Student: The target is a DUF4364 family protein from Bacillota: MIHDENTNNKLLVLFVLEKLEMPVSEDLLLEMCSIDNNWIPYLYCKQVINEIIQSGLATKISSQSSRTPLVSLTSDGRICLAHFYNDIPLSTQDEVKEFVKQHRINYRKKQEFISDYFKNNDGSYTVSLKIMEVTQTLIDLKLVVATRAIATSIAANWNEKAPEVYRMLYEQLVEN

The starting minibinder is: HDDDDDDRGRRFRLDIEAKLFPKGGKLDVKLDMILSKYDKDGKLRVASVEAPFEVESIDDLLEVILNLIKEMINKL

Modelled complex:
């Protein structure tokens, strides 16, 4: 009904977060979307980032590897993006893919098994366990646990366990 | 680089979030899963599951997750 530049801008930011495949600071997200690429005017971009967080499409998390809160896509955000991503012009999709490919925070070049953990606002910990192929996340497993000790133990075991997890899931998802 | 242009890396993505709460020698689990996959026409298809359950161990958790994934595949 309403041609809503704000809705289009929200979808674009969700798409950028999805293609980055990692949490990023709000400042970096602003820099990518507005300053570096001029996809979204600066004032609108700041507003859009706040709105997707307030609506639960993205969330702020604390990471052991970062001193500032990071913005991460939520399950609802991924579902929203999947339903409406075709509303993003193909040329814009290609620009985002190419930018992320060329300027990715030097993430991975081959299949990799990645673990990290983050302290949540409520004091629990989220353990992020990923299986990456080049720059694409194939499997993203998040375990919310009560203590840092449990989180550290799980993260430390991921390199050993990940290949078996990948093989089991690949056979179920791609087989047949 | 060449590897990123390969469409094979977009065949599926599986996001799993499991919250584990100790309960009297067992584990209460809140599980959220999202499976996304590009179909033959290049359209993104999505299935999701939100499932609370209780398991005796982490090994049992994996078995439950695998069974739920099979159900999600049928929804795609």
């Amino acid at each position: 009904m309403i041609h809503d530049e704000n809705t289009n801008n929200k979808l674009l930011v969700l798409f950028v977060l999805e293609k980055l495949e990692m949490p990023v600071s709000e400042d970096l997200l602003l820099e990518m979307c507005s300053i570096d690429n001029n996809w979204i005017p600066y004032l609108y971009c700041k507003q859009v980032i706040n709105e997707i967080i307030q609506s639960g499409l993205a969330t702020k998390i604390s990471s052991q590897s970062s001193r500032t809160p990071l913005v991460s896509l939520t399950s609802d955000g991924r579902i929203c993006l999947a339903h409406f991503y075709n509303d993003i012009p193909l040329s814009t999709q290609d620009e985002v893919k190419e930018f992320v490919k060329q300027h990715r925070i030097n993430y991975r070049k081959k299949q990799e098994f990645i673990s990290d953990y983050f302290k949540n606002n409520d004091g629990s910990y989220t353990v992020s366990l990923k299986i990456m192929e080049v720059t694409q996340t194939l499997i993203d497993l998040k375990l919310v646990v009560a203590t840092r000790a449990i989180a550290t133990s799980i993260a430390a075991n991921w390199n050993e366990k990940a290949p078996e997890v990948y093989r089991m899931l690949y056979e179920q998802l791609v087989e047949n | 680089h060449d590897d990123d242009d390969d469409d094979r890396g977009r065949r599926f993505r599986l996001d799993i979030e499991a919250k584990l709460f100790p309960k009297g020698g067992k584990l209460d689990v809140k599980l959220d899963m999202i499976l996304s996959k590009y179909d033959k026409d290049g359209k993104l298809r999505v299935a999701s599951v939100e499932a609370p359950f209780e398991v005796e161990s982490i090994d049992d958790l994996l078995e439950v997750i695998l069974n739920l994934i099979k159900e999600m595949i049928n929804k795609l």

Tutor: Every structure and outcome here comes from a computed prediction of the interface, not from measurement.

Student: How does the binder fare with Arg10→Gln in a loop and Phe12→Gly in its first strand?

Tutor: It ranks lower than the start, which stays the current lead. Arg10 has no steady contact, but Phe12 rests against target Leu138 and Leu173. Losing that ring may be the cost, though the edits come together and the mutant cannot be placed reliably.

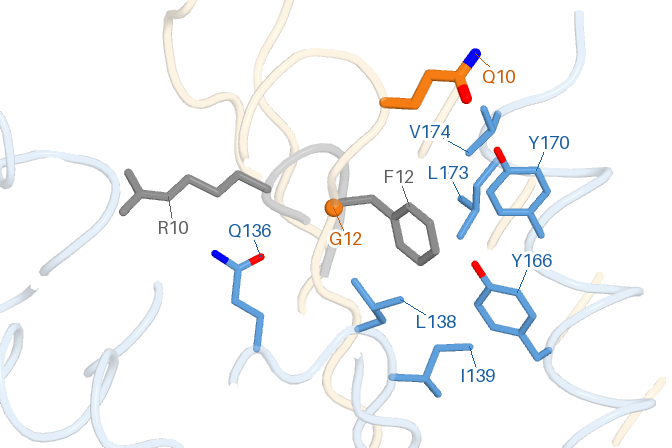
Phe12→Gly and Arg10→Gln are overlaid on the earlier pose near target Leu138 and Leu173, with old side chains gray, new ones orange and target residues blue. These views use one predicted model apiece and draw its polar contacts as dashes; the text goes by what most predictions agree on, which may be fewer bonds.

Student: What about Asp15→Asn, Ile34→Thr and Leu44→Gln, on the first, second and third strands?

Tutor: The calculation disfavors them. Asparagine removes a negative charge near target Asp140, seemingly helpful, yet the pose becomes uncertain. Ile34 and Leu44 lack steady target contacts, so polar replacements might instead disturb the binder's fold.

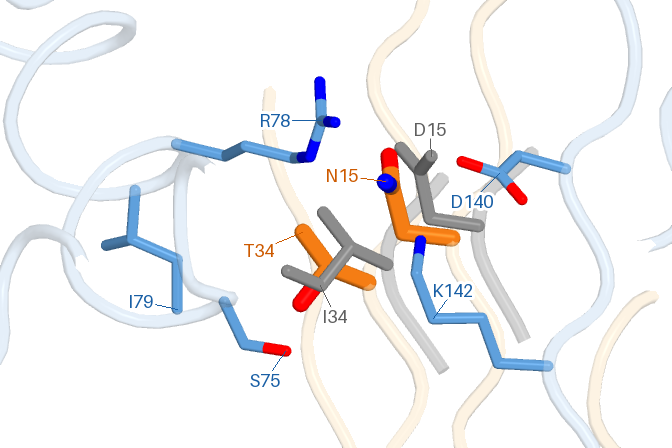
Asp15→Asn and Ile34→Thr are overlaid on the earlier pose near target Ser75 and Asp140.

Student: And Asp15→Asn with Arg10→Met and Ala18→Met?

Tutor: This mutant also ranks lower and has no dependable placement. In the first strand, Ala18 forms backbone hydrogen bonds with target Lys142 and Val144. A longer side chain could crowd that pairing, but its effect isn't isolated.

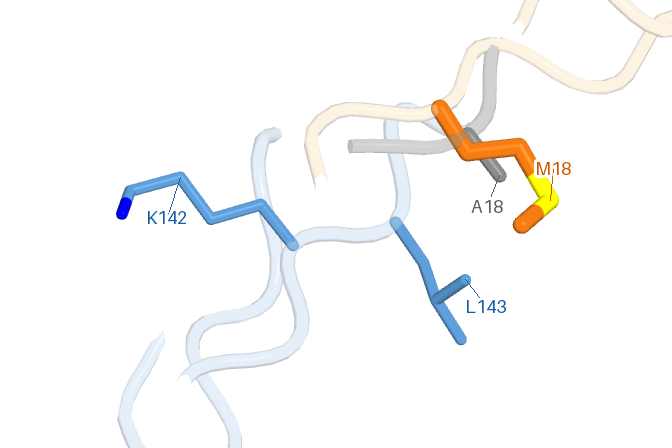
Ala18→Met is overlaid on the earlier pose beside target Lys142 and Leu143.

Student: What do the loop edits Asp5→Ile and Arg8→Ile do alongside Ile73→Val in the helix?

Tutor: They rank higher, and all three enter the current lead. The pose shifts, and Ile5 meets target Arg104, whereas aspartate had no steady partner. Val73 keeps the contact with target Leu173 and adds Gln172, while position 8 remains unengaged. No single edit can take the credit.

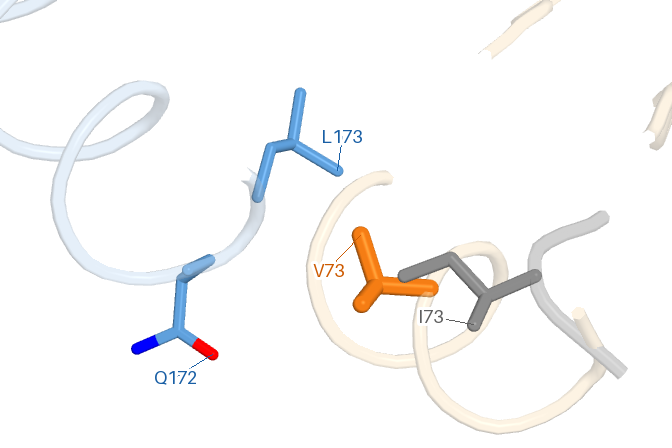
Ile73→Val is shown with target Gln172 and Leu173.

Student: How about Ile16→Val in the first strand?

Tutor: The ranking is about unchanged, so Ile16 stays. Despite a shifted pose, valine preserves the backbone bonds to target Asp140 and Lys142 and still lies against Leu141. Isoleucine's extra carbon appears dispensable.

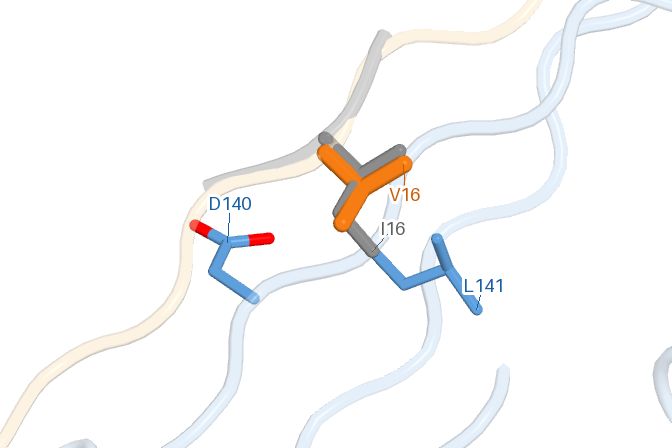
Ile16→Val appears beside target Asp140 and Leu141, with the old binder overlaid on the new pose.

Student: What of Arg13→Ala and Leu14→Met in that strand, plus Leu61→Phe in the helix?

Tutor: They are strongly disfavored, leaving no trustworthy pose. Arg13 contacts target Thr137 and forms a salt bridge with Asp140, which alanine cannot do. Binder Leu14 pairs with the backbone of target Leu138 and Asp140 and nestles against Ile139 and Leu169. Binder Leu61 only grazes target Leu143. Lost charge pairing or altered packing could be responsible.

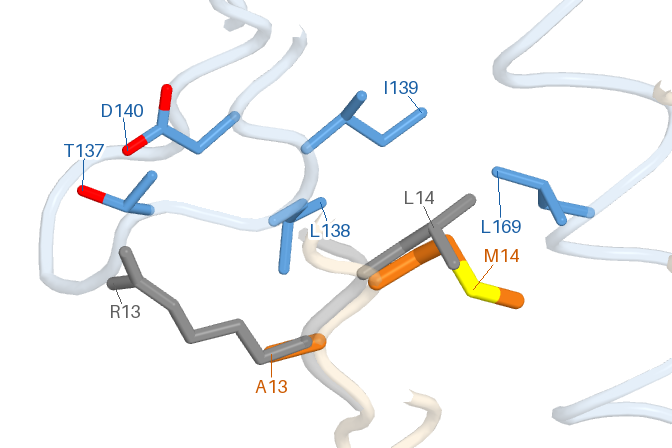
Leu14→Met and Arg13→Ala are overlaid on the earlier pose near target Thr137, Asp140 and Leu169.

Student: And Arg11→Phe alone, in the first strand?

Tutor: It ranks far lower. Arg11 lies against target Gln136, and with phenylalanine the placement becomes doubtful. This polar neighbor may suit a flexible, charged side chain better than a nonpolar ring.

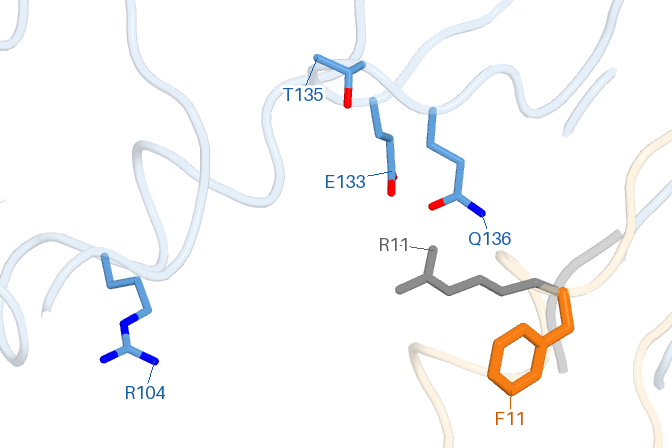
Arg11→Phe is shown with target Glu133 and Gln136.

Student: What happens with Leu62→Tyr in the helix?

Tutor: The calculation strongly favors it, making this the current lead. Leucine touched target Val165, while tyrosine reaches Trp158 and Lys161. The pose shifts, and binder Leu61 settles against target Leu143. The broad ring plausibly suits tryptophan and lysine's hydrocarbon stem, while its hydroxyl tolerates water.

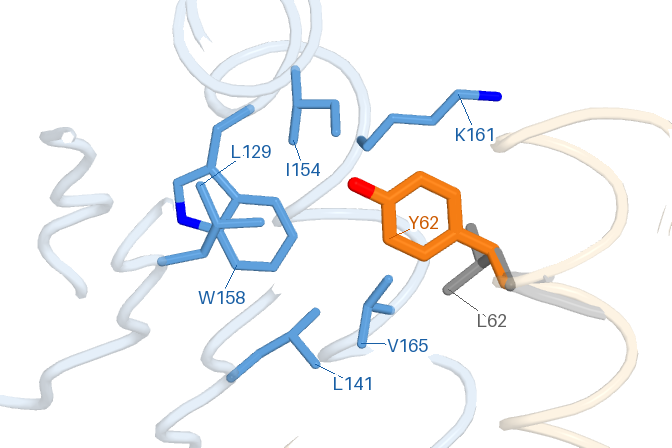
Leu62→Tyr appears near target Trp158, Lys161 and Val165, with the old binder overlaid on the new pose.

Student: And Leu76→Met at the binder's tail?

Tutor: That ranks about level and isn't kept. Neither side chain engages the target consistently, which probably explains the indifference.

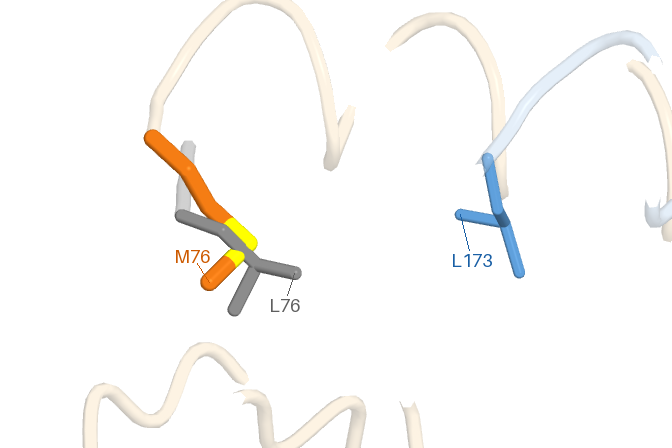
Leu76→Met is shown with target Leu173.

Student: How about Pro22→Phe in the first strand with Lys70→Gln in the helix?

Tutor: The pair ranks lower. Proline brushed target Ala146, phenylalanine meets Ile150, and binder position 70 stays against target Gln172. As the pose shifts, binder Leu66 gains target Val165 but binder Leu61 loses target Leu143. That trade may be unfavorable, though the contacts don't single out either edit.

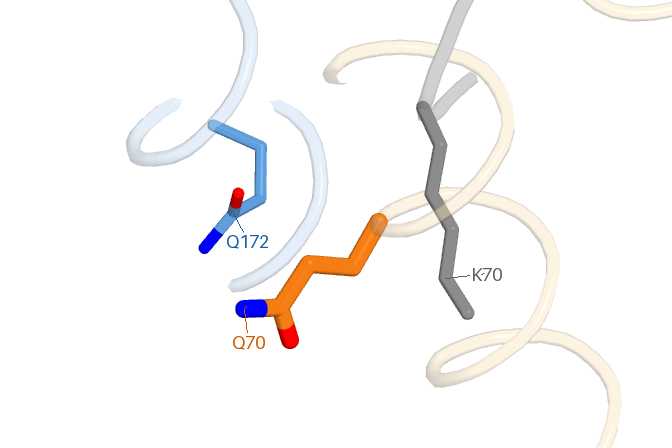
Lys70→Gln is shown with target Gln172.

Student: What about Asp6→Tyr in the loop, with Phe12→Leu and Lys19→Gly in the first strand?

Tutor: This mutant ranks far lower, with no reliable pose. Asp6 merely skims target Lys101, but Phe12 covers target Leu138, Leu169 and Leu173, and Lys19 leans on target Val144. Leucine may fill that hydrophobic patch less fully, and glycine may loosen the strand.

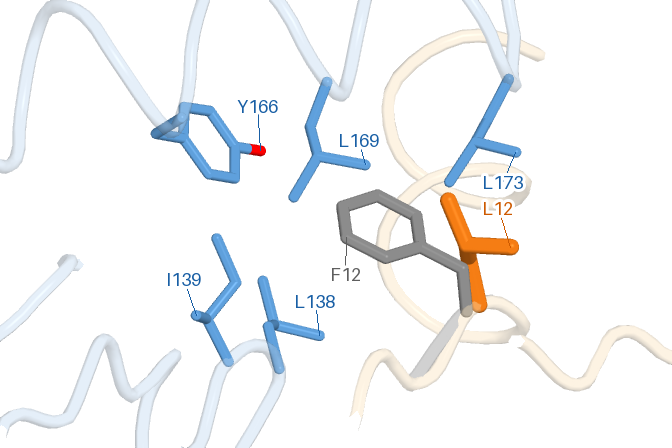
Phe12→Leu is overlaid on the earlier pose near target Leu138, Leu169 and Leu173.

Student: What does Ile16→Trp do?

Tutor: It is heavily disfavored, and the placement turns uncertain. Isoleucine and valine both fit against target Leu141, so tryptophan is probably too bulky to preserve the backbone pairing there.

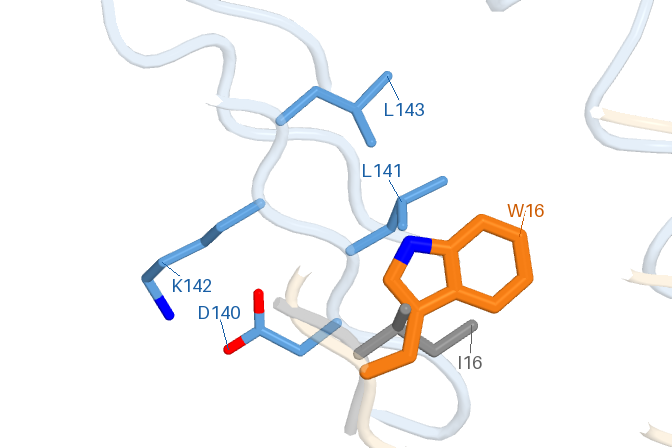
Ile16→Trp is overlaid on the earlier pose beside target Leu141 and Lys142.

Student: And Asp15→Ile?

Tutor: It falls far below the current lead, without a dependable pose. Although near the like-charged target Asp140, Asp15 now hydrogen-bonds to target Ser75. Isoleucine's side chain cannot, which may matter. Both mutants carrying asparagine here also ranked lower, though alongside other edits.

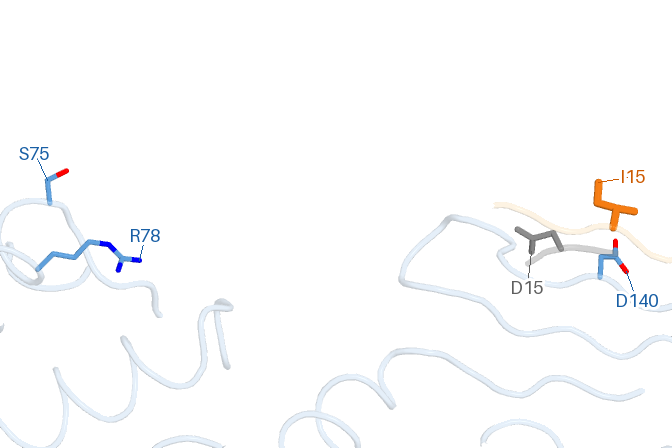
Asp15→Ile is shown with target Ser75, Arg78 and Asp140.

Student: How do Arg10→Phe in the loop and Leu35→Asn in the second strand fare?

Tutor: Together they rank much lower, and the docking is unresolved. In the current lead, Arg10 touches target Val174 and Leu35 sits against target Leu173. Polar asparagine would be a poor partner for that leucine, but the loop edit could contribute too.

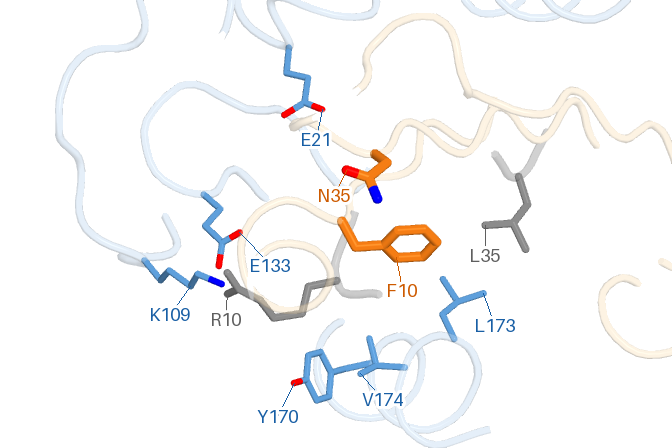
Arg10→Phe and Leu35→Asn are overlaid on the earlier pose near target Leu173 and Val174.

Student: What about Asp59→Met in the helix?

Tutor: The calculation strongly disfavors it. Aspartate forms a salt bridge with target Lys161, whereas methionine simply rests against it. Binder Lys70 gains contact with target Met168, but that apparently cannot replace the charge pair.

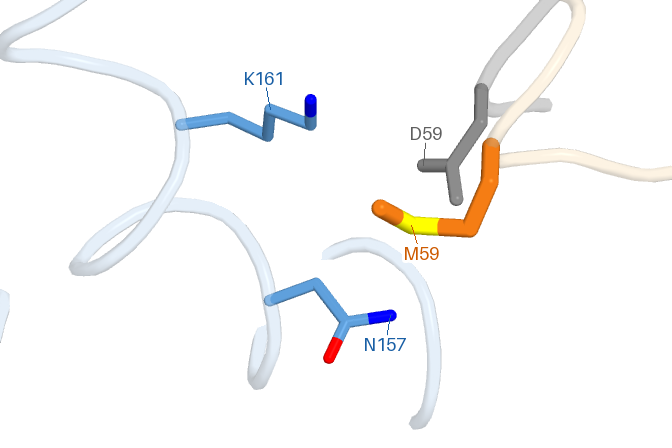
Asp59→Met is shown with target Asn157 and Lys161.

Student: And Glu17→Thr in the first strand?

Tutor: It is roughly a tie, so Glu17 remains. The pose shifts, but either residue only brushes target Lys142, suggesting that this side chain contributes little.

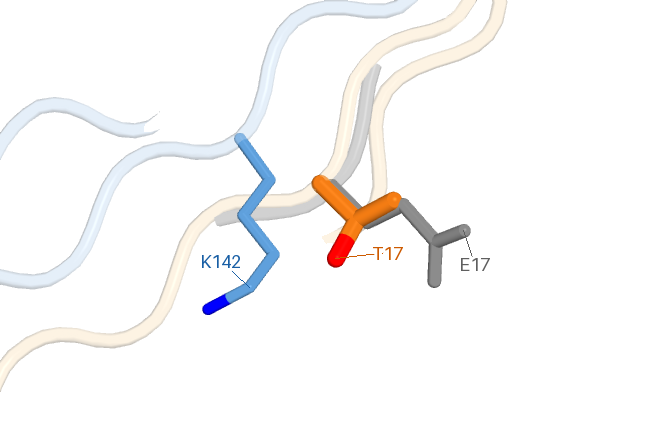
Glu17→Thr appears beside target Lys142, with the old binder overlaid on the new pose.

Student: What comes of Glu63→Lys and Leu66→Ala in the helix?

Tutor: They rank higher, and both join the current lead. Glu63 had no steady contact, while lysine grazes target Met168. Alanine retains leucine's contact with that same methionine. In the shifted pose, binder Phe12 gains target Tyr170, binder Tyr62 trades target Lys161 for Leu141 and Val165, and binder Leu14 loses target Leu169. Alanine might let the helix settle differently, but the edits aren't separated.

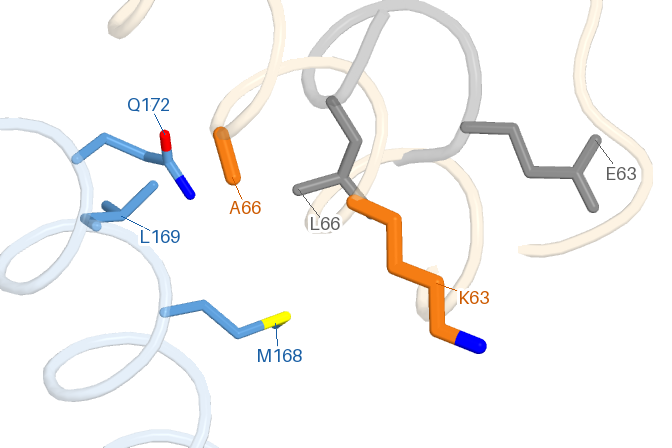
Leu66→Ala and Glu63→Lys are shown with target Met168, Leu169 and Gln172.

Student: Which design is best overall?

Tutor: That mutant, which ranks far above the start and has a confidently predicted interface. It carries Asp5→Ile, Arg8→Ile, Leu62→Tyr, Glu63→Lys, Leu66→Ala and Ile73→Val: HDDDIDDIGRRFRLDIEAKLFPKGGKLDVKLDMILSKYDKDGKLRVASVEAPFEVESIDDLYKVIANLIKEMVNKL

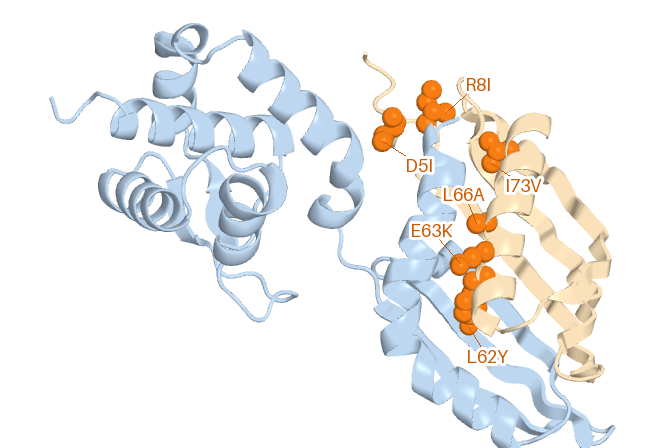
The final complex shows the target in pale blue and the binder in pale orange, with side chains that differ from the start as orange spheres.

Student: So what does this target want from a binder?

Tutor: The predictions favor a strand whose positions 14, 16, 18 and 20 pair with the target backbone from Leu138 to Val144. Along it, they favor a compact, branched hydrophobic residue at 16 and retaining Arg11 and Asp15. Combined edits also suggest keeping Arg13 for target Asp140, and hydrophobic Phe12 and Leu35 for the patch around target Leu173.

On the binder's helix, the clearest preferences are aromatic Tyr62 against target Trp158 and acidic Asp59 opposite target Lys161. Smaller nonpolar residues at 66 and 73 are favored in company with other edits.

The calculation argues against great bulk at 16 and hydrophobic replacements at 11, 15 or 59. Less certainly, it disfavors glycine in the pairing strand and a polar residue at 35.